Substitutions in an antibody Fv against a PAAR repeat-containing protein

The target was a PAAR repeat-containing protein from Burkholderiaceae: MGAHIYEGDRTTARGTVADGINGTGYNGRRMGYIGAPVICPACGTTGTIGRNGERFEQMWYGKVPALEDDLCLCACNPKPRLLASQHEWTAE

The starting Fv, numbered sequentially along each chain: VH: QVQLQESGPGLVKPSETLSLTCTVSGFSMSGYSWHWVRQAPGKGLEWLGVINYGGMYQYNTPFTSRLTISVDTSKNQFSLKLSSVTAADTAVYYCARSENMYIDHWGQGTLVTVSS VL: EIVLTQSPDFQSVTPKEKVTITCRASQSVRNNLHWYQQKPDQSPKLLIKHASTLASGIPSRFSGSGSGTDFTLTINSLEAEDAATYYCQQGALHPGTFGQGTKLEIK

In silico complex, binder last:
């Protein structure tokens, strides 16, 4: 039961989600997905969105939507978490 | 009582843009999602897309490059634009309301014919 | 993408019979499967939400069951007015989808 993530959403390390699912949007920002790039200034690497824990997953347009608290798999240790910018659309 | 009324041209030429407006009366748009669904003559229901009052949208896969759904909360309206239409886009177009993605209110529907 | 497949496509039925219509989802939709009735020349109408909850004003002869991928709509004593096309719809997965429809005609 987590909020959906969008392009431009931040991480706990001031990272930024840099891609999204075509066919979705909010203010020009598409919905983020597992494997989407995340630019992380804290470690200087581009990470990817990874799952945080077990959950029920569904495919949206061939991609799995990212949810708040999913991980930024960059060089940081511990891995930063994604911060949702909206809570009107959530998984389940 | 919530009412949804589709309006717009009933005839559109091929390659042009189909444009419809749904006027919502008797209720605030806040807290609900607003859908467009179409039905070609003699065919089943085809979901086109959804927008909420905050402007967050989702489009069905075949339409992602041609479809725009917009909301104007000051007028209690939401709209559909479908670009580059062909005869295959001839259908009855319904606007609809949902809470939690089941549709509880439907408009009357308006036939849009794509023809030269 | 989620495909909802209804069965049968068409059925000719006698009043007072029990009628069963199925909907199979290509992926689990949990209980987020909804049923609509569309009579000729009318807008669709919600019958059942969340697999089994009757919508307001729907006669008790209608019932729904199932979860996950396999769902059933049952009409437990068909009336002539139930001649219509029935659609399942899922809202758990995006994009949202409808089944292809099941048309019931009265003999």
């Amino acid at each position: 039961m987590g909020a959906h993530i969008y392009e431009g959403d931040r991480t706990t390390a001031r990272g930024t989600v840099a891609d999204g699912i075509n066919g979705t949007g909010y203010n020009g920002r598409r919905m983020g997905y597992i494997g989407a790039p995340v630019i992380c200034p804290a470690c200087g690497t581009t990470g990817t969105i990874g799952r945080n824990g077990e959950r029920f997953e569904q495919m949206w347009y061939g991609k799995v939507p990212a949810l708040e608290d999913d991980l930024c798999l960059c060089a940081c240790n511990p891995k930063p978490r994604l911060l949702a910018s909206q809570h009107e659309w959530t998984a389940e | 009582q919530v009412q949804l009324q589709e309006s717009g041209p009933g005839l559109v030429k091929p390659s042009e843009t189909l444009s419809l407006t749904c006027t919502v009366s008797g209720f605030s748009m806040s807290g609900y999602s607003w859908h467009w669904v179409r039905q070609a003559p003699g065919k089943g229901l085809e979901w086109l897309g959804v927008i909420n009052y905050g402007g967050m949208y989702q489009y069905n896969t075949p339409f992602t490059s041609r479809l725009t759904i917009s909301v104007d909360t000051s007028k209690n309206q939401f709209s559909l634009k479908l670009s580059s239409v062909t005869a295959a886009d001839t259908a009855v177009y319904y606007c609809a309301r949902s809470e939690n993605m089941y549709i509880d209110h439907w408009g009357q529907g308006t036939l849009v014919t794509v023809s030269s | 993408e989620i495909v909802l497949t209804q069965s049968p496509d068409f059925q000719s039925v006698t009043p007072k019979e029990k009628v069963t219509i199925t909907c199979r989802a290509s992926q689990s939709v949990r209980n987020n499967l909804h049923w609509y009735q569309q009579k000729p020349d009318q807008s669709p109408k919600l019958l059942i939400k969340h697999a089994s909850t009757l919508a307001s004003g729907i006669p008790s002869r209608f019932s729904g069951s199932g979860s996950g991928t396999d769902f059933t709509l049952t009409i437990n004593s068909l009336e002539a007015e139930d001649a219509a096309t029935y659609y399942c719809q899922q809202g758990a997965l995006h994009p949202g989808t409808f089944g292809q429809g099941t048309k019931l005609e009265i003999k």

All structures and binding outcomes here were predicted by computation, and none was measured.

1. The first candidate had serine in place of H:Tyr59 and aspartate in place of L:Leu93 (H: and L: mark the heavy and light chains; target residues have no prefix). The tyrosine's backbone had hydrogen-bonded to Gly23 and Tyr61, and the leucine had touched Gln58. With the binder so modified, predicted affinity fell sharply. No reliable complex emerged, though burying a charge may have been costly.

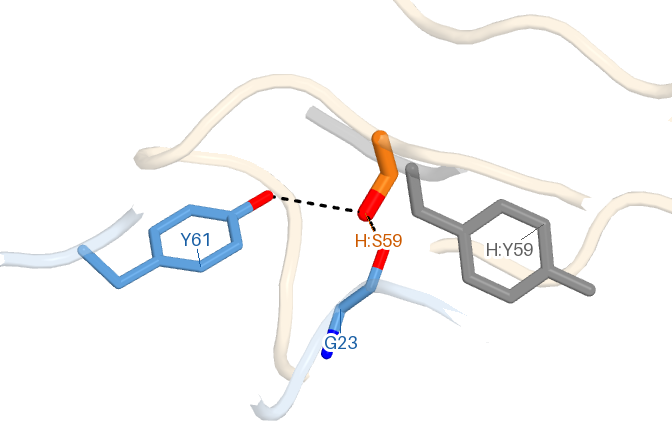
Serine in place of H:Tyr59, with the old side chain gray, the new one orange, and target residues Gly23 and Tyr61 blue. In every panel, a dashed line is a polar contact in that particular model; the text counts only contacts that most of the models share.

2. Next came isoleucine in place of H:Met56 and histidine in place of H:Tyr57. The methionine had contacted Tyr6, Tyr26, Gln86 and Glu88, and the tyrosine Thr24 and Gly25. The takeaway was that predicted binding deteriorated greatly. The binder could not be placed confidently, perhaps because both side chains covered less surface.

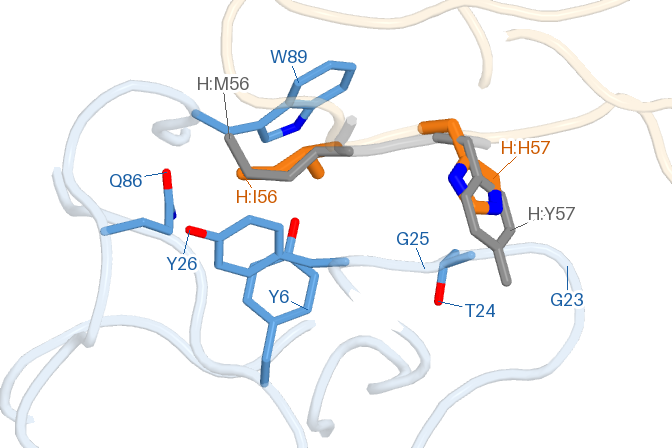
Isoleucine at H:56 and histidine at H:57, with Tyr6, Thr24, Gly25 and Tyr26.

3. This candidate put tryptophan in place of H:Tyr57, which lay against Thr24 and Gly25, and arginine in place of H:Met101, which had no lasting contact. It ended up binding better in the prediction and became the parent sequence. In a shifted pose, tryptophan kept the backbone bond to Gly25, added one to Thr24 and reached Gly23, although some packing elsewhere was lost. Its broader ring plausibly helped, but the arginine, despite lacking steady contacts, could have contributed.

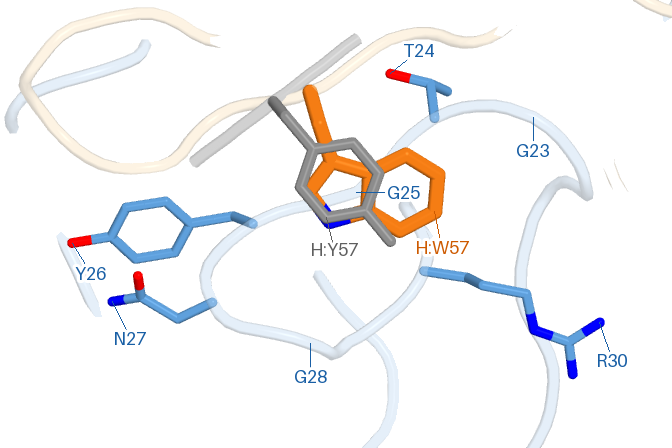
Tryptophan in place of H:Tyr57, with Gly23, Thr24 and Gly25.

4. Glutamine in place of H:Trp57 replaced the ring covering Gly23 through Gly25. Through this substitution alone, predicted affinity dropped steeply. No dependable pose remained, suggesting that this glycine-rich loop needed a broad, flat partner for its exposed backbone.

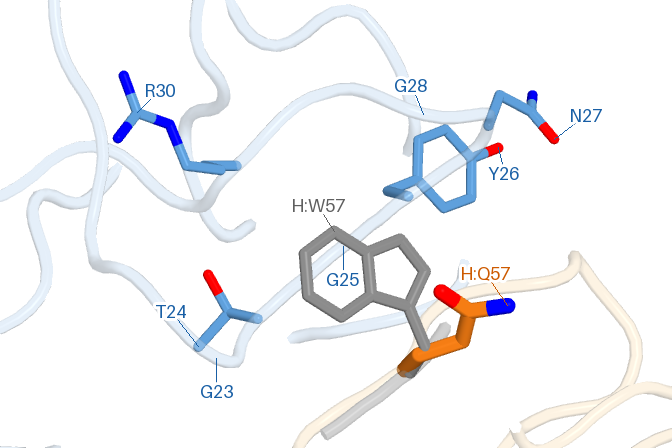
Glutamine in place of H:Trp57, with Gly23, Thr24 and Gly25.

5. Leucine in place of H:Gly55 accompanied threonine in place of L:His94. The glycine had grazed Gly25 through Asn27, while the histidine had contacted Trp60 and Tyr61. The upshot was much poorer predicted binding. Without a trustworthy pose, crowding by leucine and loss of histidine packing both remained possible causes.

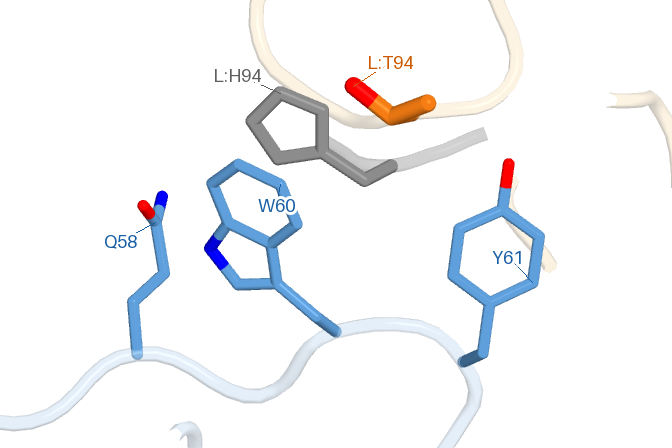
Threonine in place of L:His94, overlaid on the parent's pose, with Gln58, Trp60 and Tyr61.

6. Alanine in place of H:Gln58 was paired with serine in place of L:Pro95. The glutamine had only brushed Gly23, Thr24, Trp60 and Tyr61, and the proline had rested on Tyr61. This pair left the binder with far better predicted binding, and both substitutions entered the parent sequence. The pose shifted, both new residues met Trp60, H:Val50 regained Trp89, and H:Arg101 hydrogen-bonded to the Thr90 backbone. Smaller side chains probably let Trp60 settle between the chains, though neither substitution was tested alone.

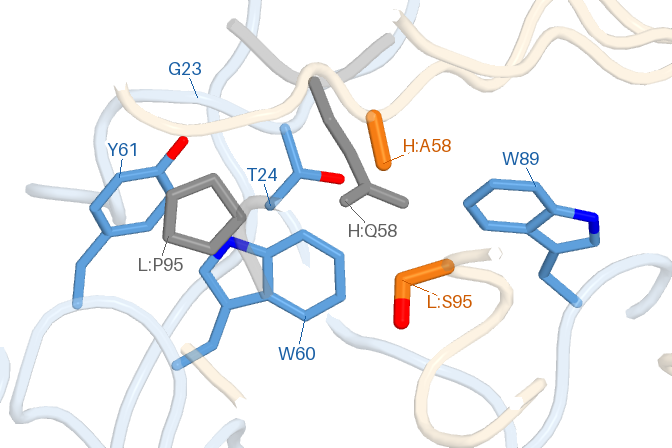
Alanine at H:58 and serine at L:95, with Trp60, Tyr61 and Trp89.

7. Phenylalanine in place of L:Arg30 changed a residue that touched Phe56 and formed a salt bridge with Glu92. With this modification, computed affinity fell. The ring made no persistent contact, so it apparently gave up both interactions for nothing in return.

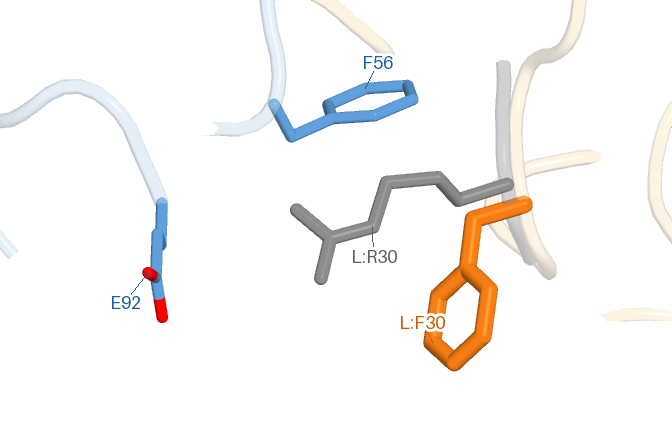
Phenylalanine in place of L:Arg30, with Phe56 and Glu92.

8. Asparagine in place of H:Tyr59 came with glutamine in place of L:Leu93. The tyrosine had bonded to Gly23 and Tyr61, and the leucine had contacted Gln58, Trp60 and Pro65. The takeaway was that predicted binding held steady, and the parent sequence was kept. Asparagine preserved both backbone bonds and glutamine lost only Pro65, which probably explained the tolerance.

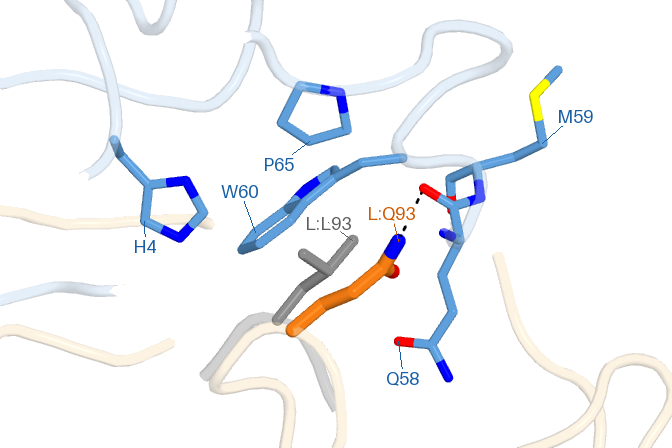
Glutamine in place of L:Leu93, with Gln58, Trp60 and Pro65.

9. The next candidate carried valine in place of H:Arg101 and tyrosine in place of L:Val29. The arginine had engaged Thr90 and Glu92, while L:Val29 had scarcely reached Gln58. The binder ended up far worse in predicted binding. Valine lost the Thr90 bond, and although tyrosine met Phe56 and Gln58, nearby L:Gln27 and L:Ser28 lost their hydrogen bonds. Either arginine's removal or a disturbed light-chain loop could have been responsible.

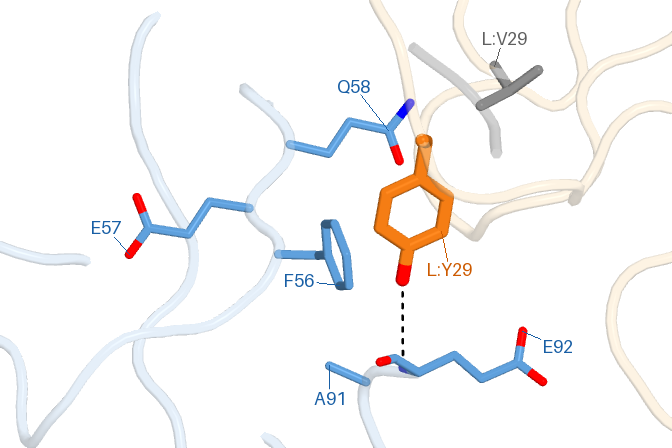
Tyrosine in place of L:Val29, with Phe56 and Gln58.

10. Histidine in place of H:Tyr59 again changed the residue bonded to Gly23 and Tyr61. With this single substitution, modelled affinity held steady, and the parent sequence stayed. Both bonds survived, presumably because they came from the backbone.

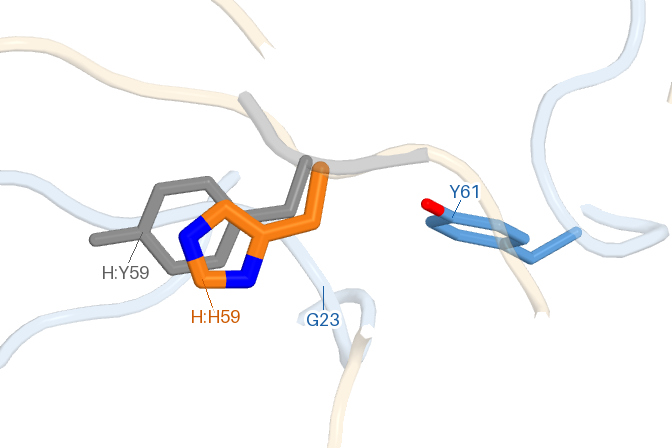
Histidine in place of H:Tyr59, with Gly23 and Tyr61.

11. Glutamine in place of the same H:Tyr59 was combined with leucine in place of L:His94, which by then touched Trp89 and hydrogen-bonded to His4 and the Thr90 backbone. The result was that predicted binding deteriorated. Leucine contacted Met31 and Trp89 but made neither bond, and glutamine kept the Gly23 bond while losing Tyr61. Missing hydrogen bonds at either site may have mattered.

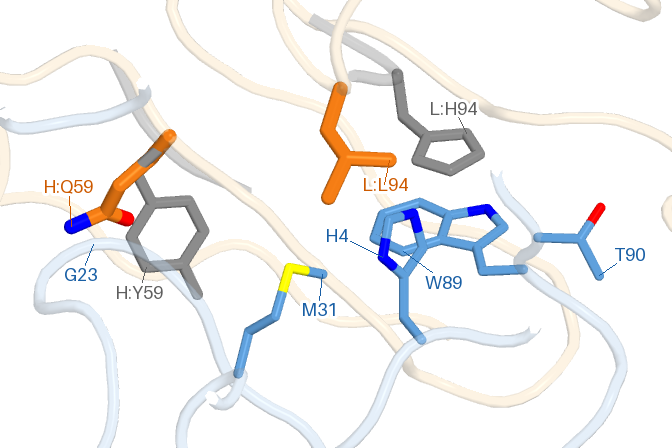
Leucine at L:94 and glutamine at H:59, with His4, Gly23, Met31, Trp89 and Thr90.

12. Lysine in place of H:Gly54 added a side chain where the backbone had bonded to Glu88. This candidate ended up with better predicted binding and became the parent sequence. Lysine lay against Glu88, and H:Tyr53 gained packing and a hydrogen bond there, while H:Met56 lost Tyr6 and L:His94 lost its Thr90 bond. Positive charge near the glutamate probably helped, although no salt bridge appeared.

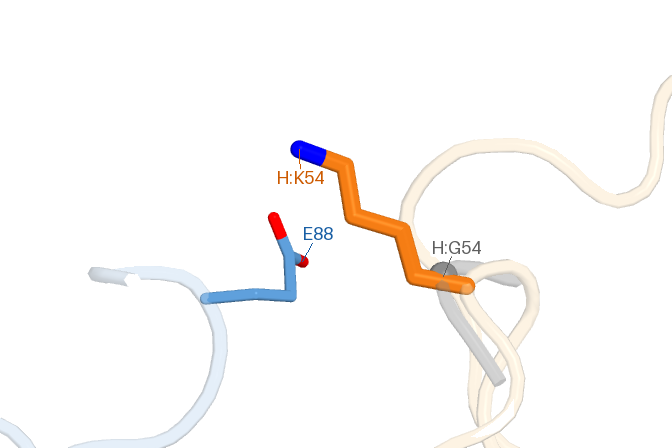
Lysine in place of H:Gly54, with Glu88.

13. Glutamate in place of H:Met56 was tried with glutamine in place of L:His94. The methionine had sat among Tyr26, Gln86, Glu88 and Trp89, and the histidine had engaged His4 and Trp89. Through these substitutions, predicted affinity fell sharply. Glutamate hydrogen-bonded to Tyr6 and Gln86, while glutamine kept only Trp89. Burying an acid near Glu88, losing the His4 bond, or both may have outweighed the new bonds.

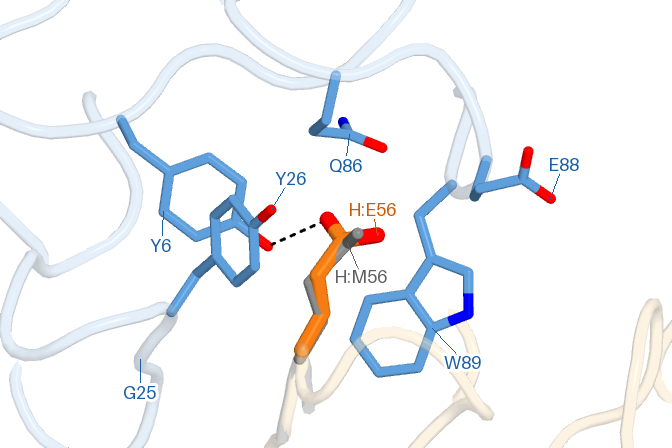
Glutamate in place of H:Met56, with Tyr6, Gln86 and Glu88.

14. Arginine in place of L:Asn31 altered a residue that only skimmed Glu92. The takeaway was essentially unchanged predicted binding, so the parent sequence stood. Arginine found no stable partner and probably remained in solvent.

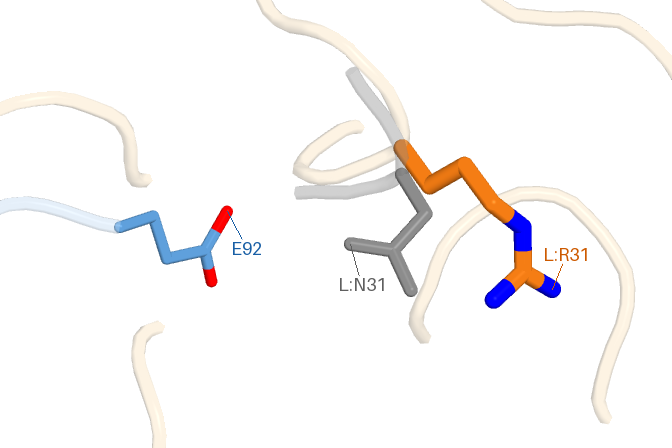
Arginine in place of L:Asn31, with Glu92.

15. Glutamate in place of H:Met56, beside Tyr26 and Trp89, returned with methionine in place of L:Ser28, which had touched Phe56 and bonded to Gln58 through its backbone. The binder ended up binding worse in the prediction. L:Met28 kept both interactions, and glutamate bonded to Tyr6, Gln86 and the Trp89 backbone. Stripping water from the acid seemed the likelier cost, though it was not isolated.

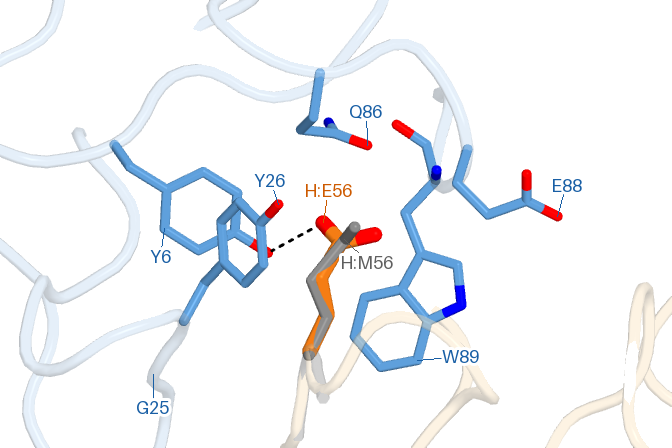
Glutamate in place of H:Met56, with Tyr6, Gln86 and Trp89.

16. Another candidate joined glutamate in place of H:Met56 to leucine in place of L:His94. Both old residues had touched Trp89, and the histidine had bonded to His4. So modified, the binder lost much of its predicted affinity. Glutamate bonded to Tyr6, and leucine touched only Trp89. Again, a charge among aromatic rings and a missing His4 bond were plausible causes.

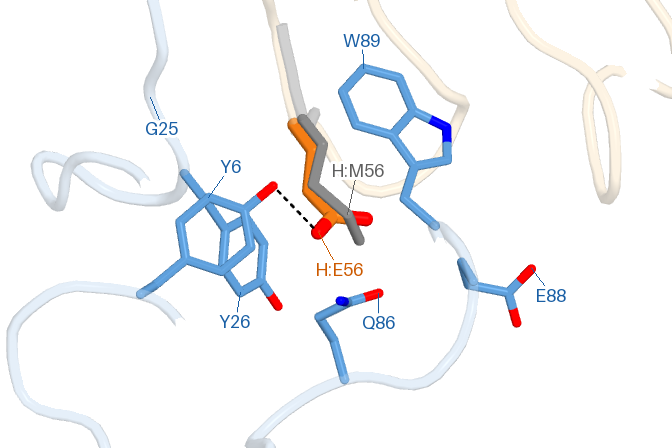
Glutamate in place of H:Met56, with Tyr6, Tyr26 and Trp89.

17. Histidine in place of H:Tyr53 accompanied phenylalanine in place of L:Gln27. The old residues had hydrogen-bonded to Glu88 and the Met59 backbone, respectively. The upshot was that predicted binding held steady, and the parent sequence was retained. Histidine still touched Glu88, but both bonds vanished, as did that from L:Ser28 to Gln58. The contacts did not explain this tolerance.

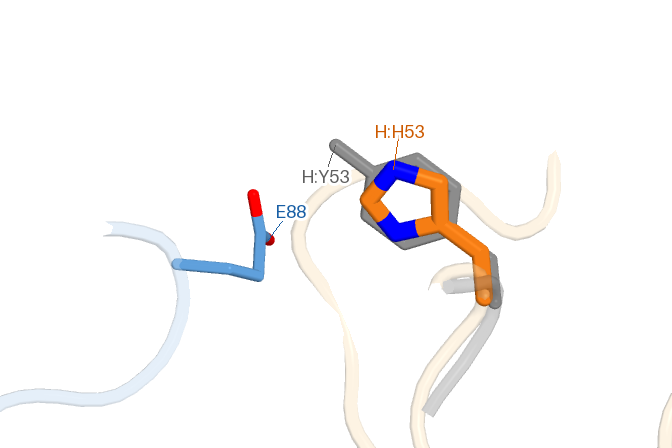
Histidine in place of H:Tyr53, with Glu88.

Candidate 12 was best overall, with a confidently modelled interface and far better predicted binding than the start. It carried H:Lys54, H:Trp57, H:Ala58, H:Arg101 and L:Ser95.

Its sequence: VH: QVQLQESGPGLVKPSETLSLTCTVSGFSMSGYSWHWVRQAPGKGLEWLGVINYKGMWAYNTPFTSRLTISVDTSKNQFSLKLSSVTAADTAVYYCARSENRYIDHWGQGTLVTVSS VL: EIVLTQSPDFQSVTPKEKVTITCRASQSVRNNLHWYQQKPDQSPKLLIKHASTLASGIPSRFSGSGSGTDFTLTINSLEAEDAATYYCQQGALHSGTFGQGTKLEIK

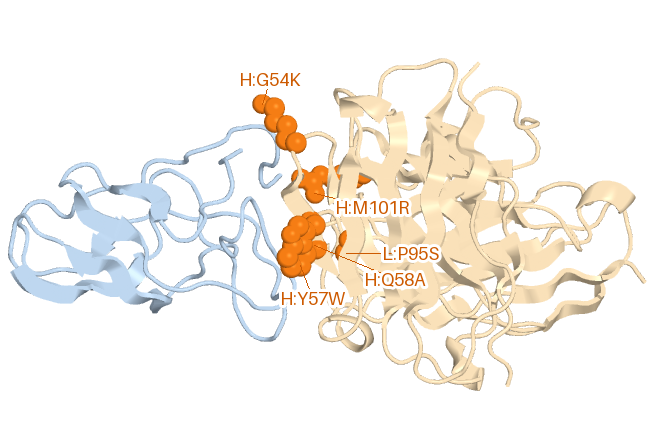
The final complex, with the target pale blue, the binder pale orange and side chains differing from the start as orange spheres.

Against this target's loops, the predictions favored an interface carried largely by CDR-H2: a broad aromatic at H:57 over Gly23 through Gly25, methionine at H:56 against Tyr26 and Trp89, and lysine at H:54 beside Glu88. Small residues at H:58 and L:95 together suited Trp60. Histidine at L:94 served His4, and arginines at L:30 and H:101 suited the region around Phe56 and Glu92. H:59, which bonded through its backbone, accepted histidine or asparagine.

The predictions disfavored glutamine at H:57 and phenylalanine at L:30. On the less certain evidence of paired substitutions, they also argued against acids at H:56 or L:93, bulk at H:55 or L:29, and replacing L:His94 or H:Arg101.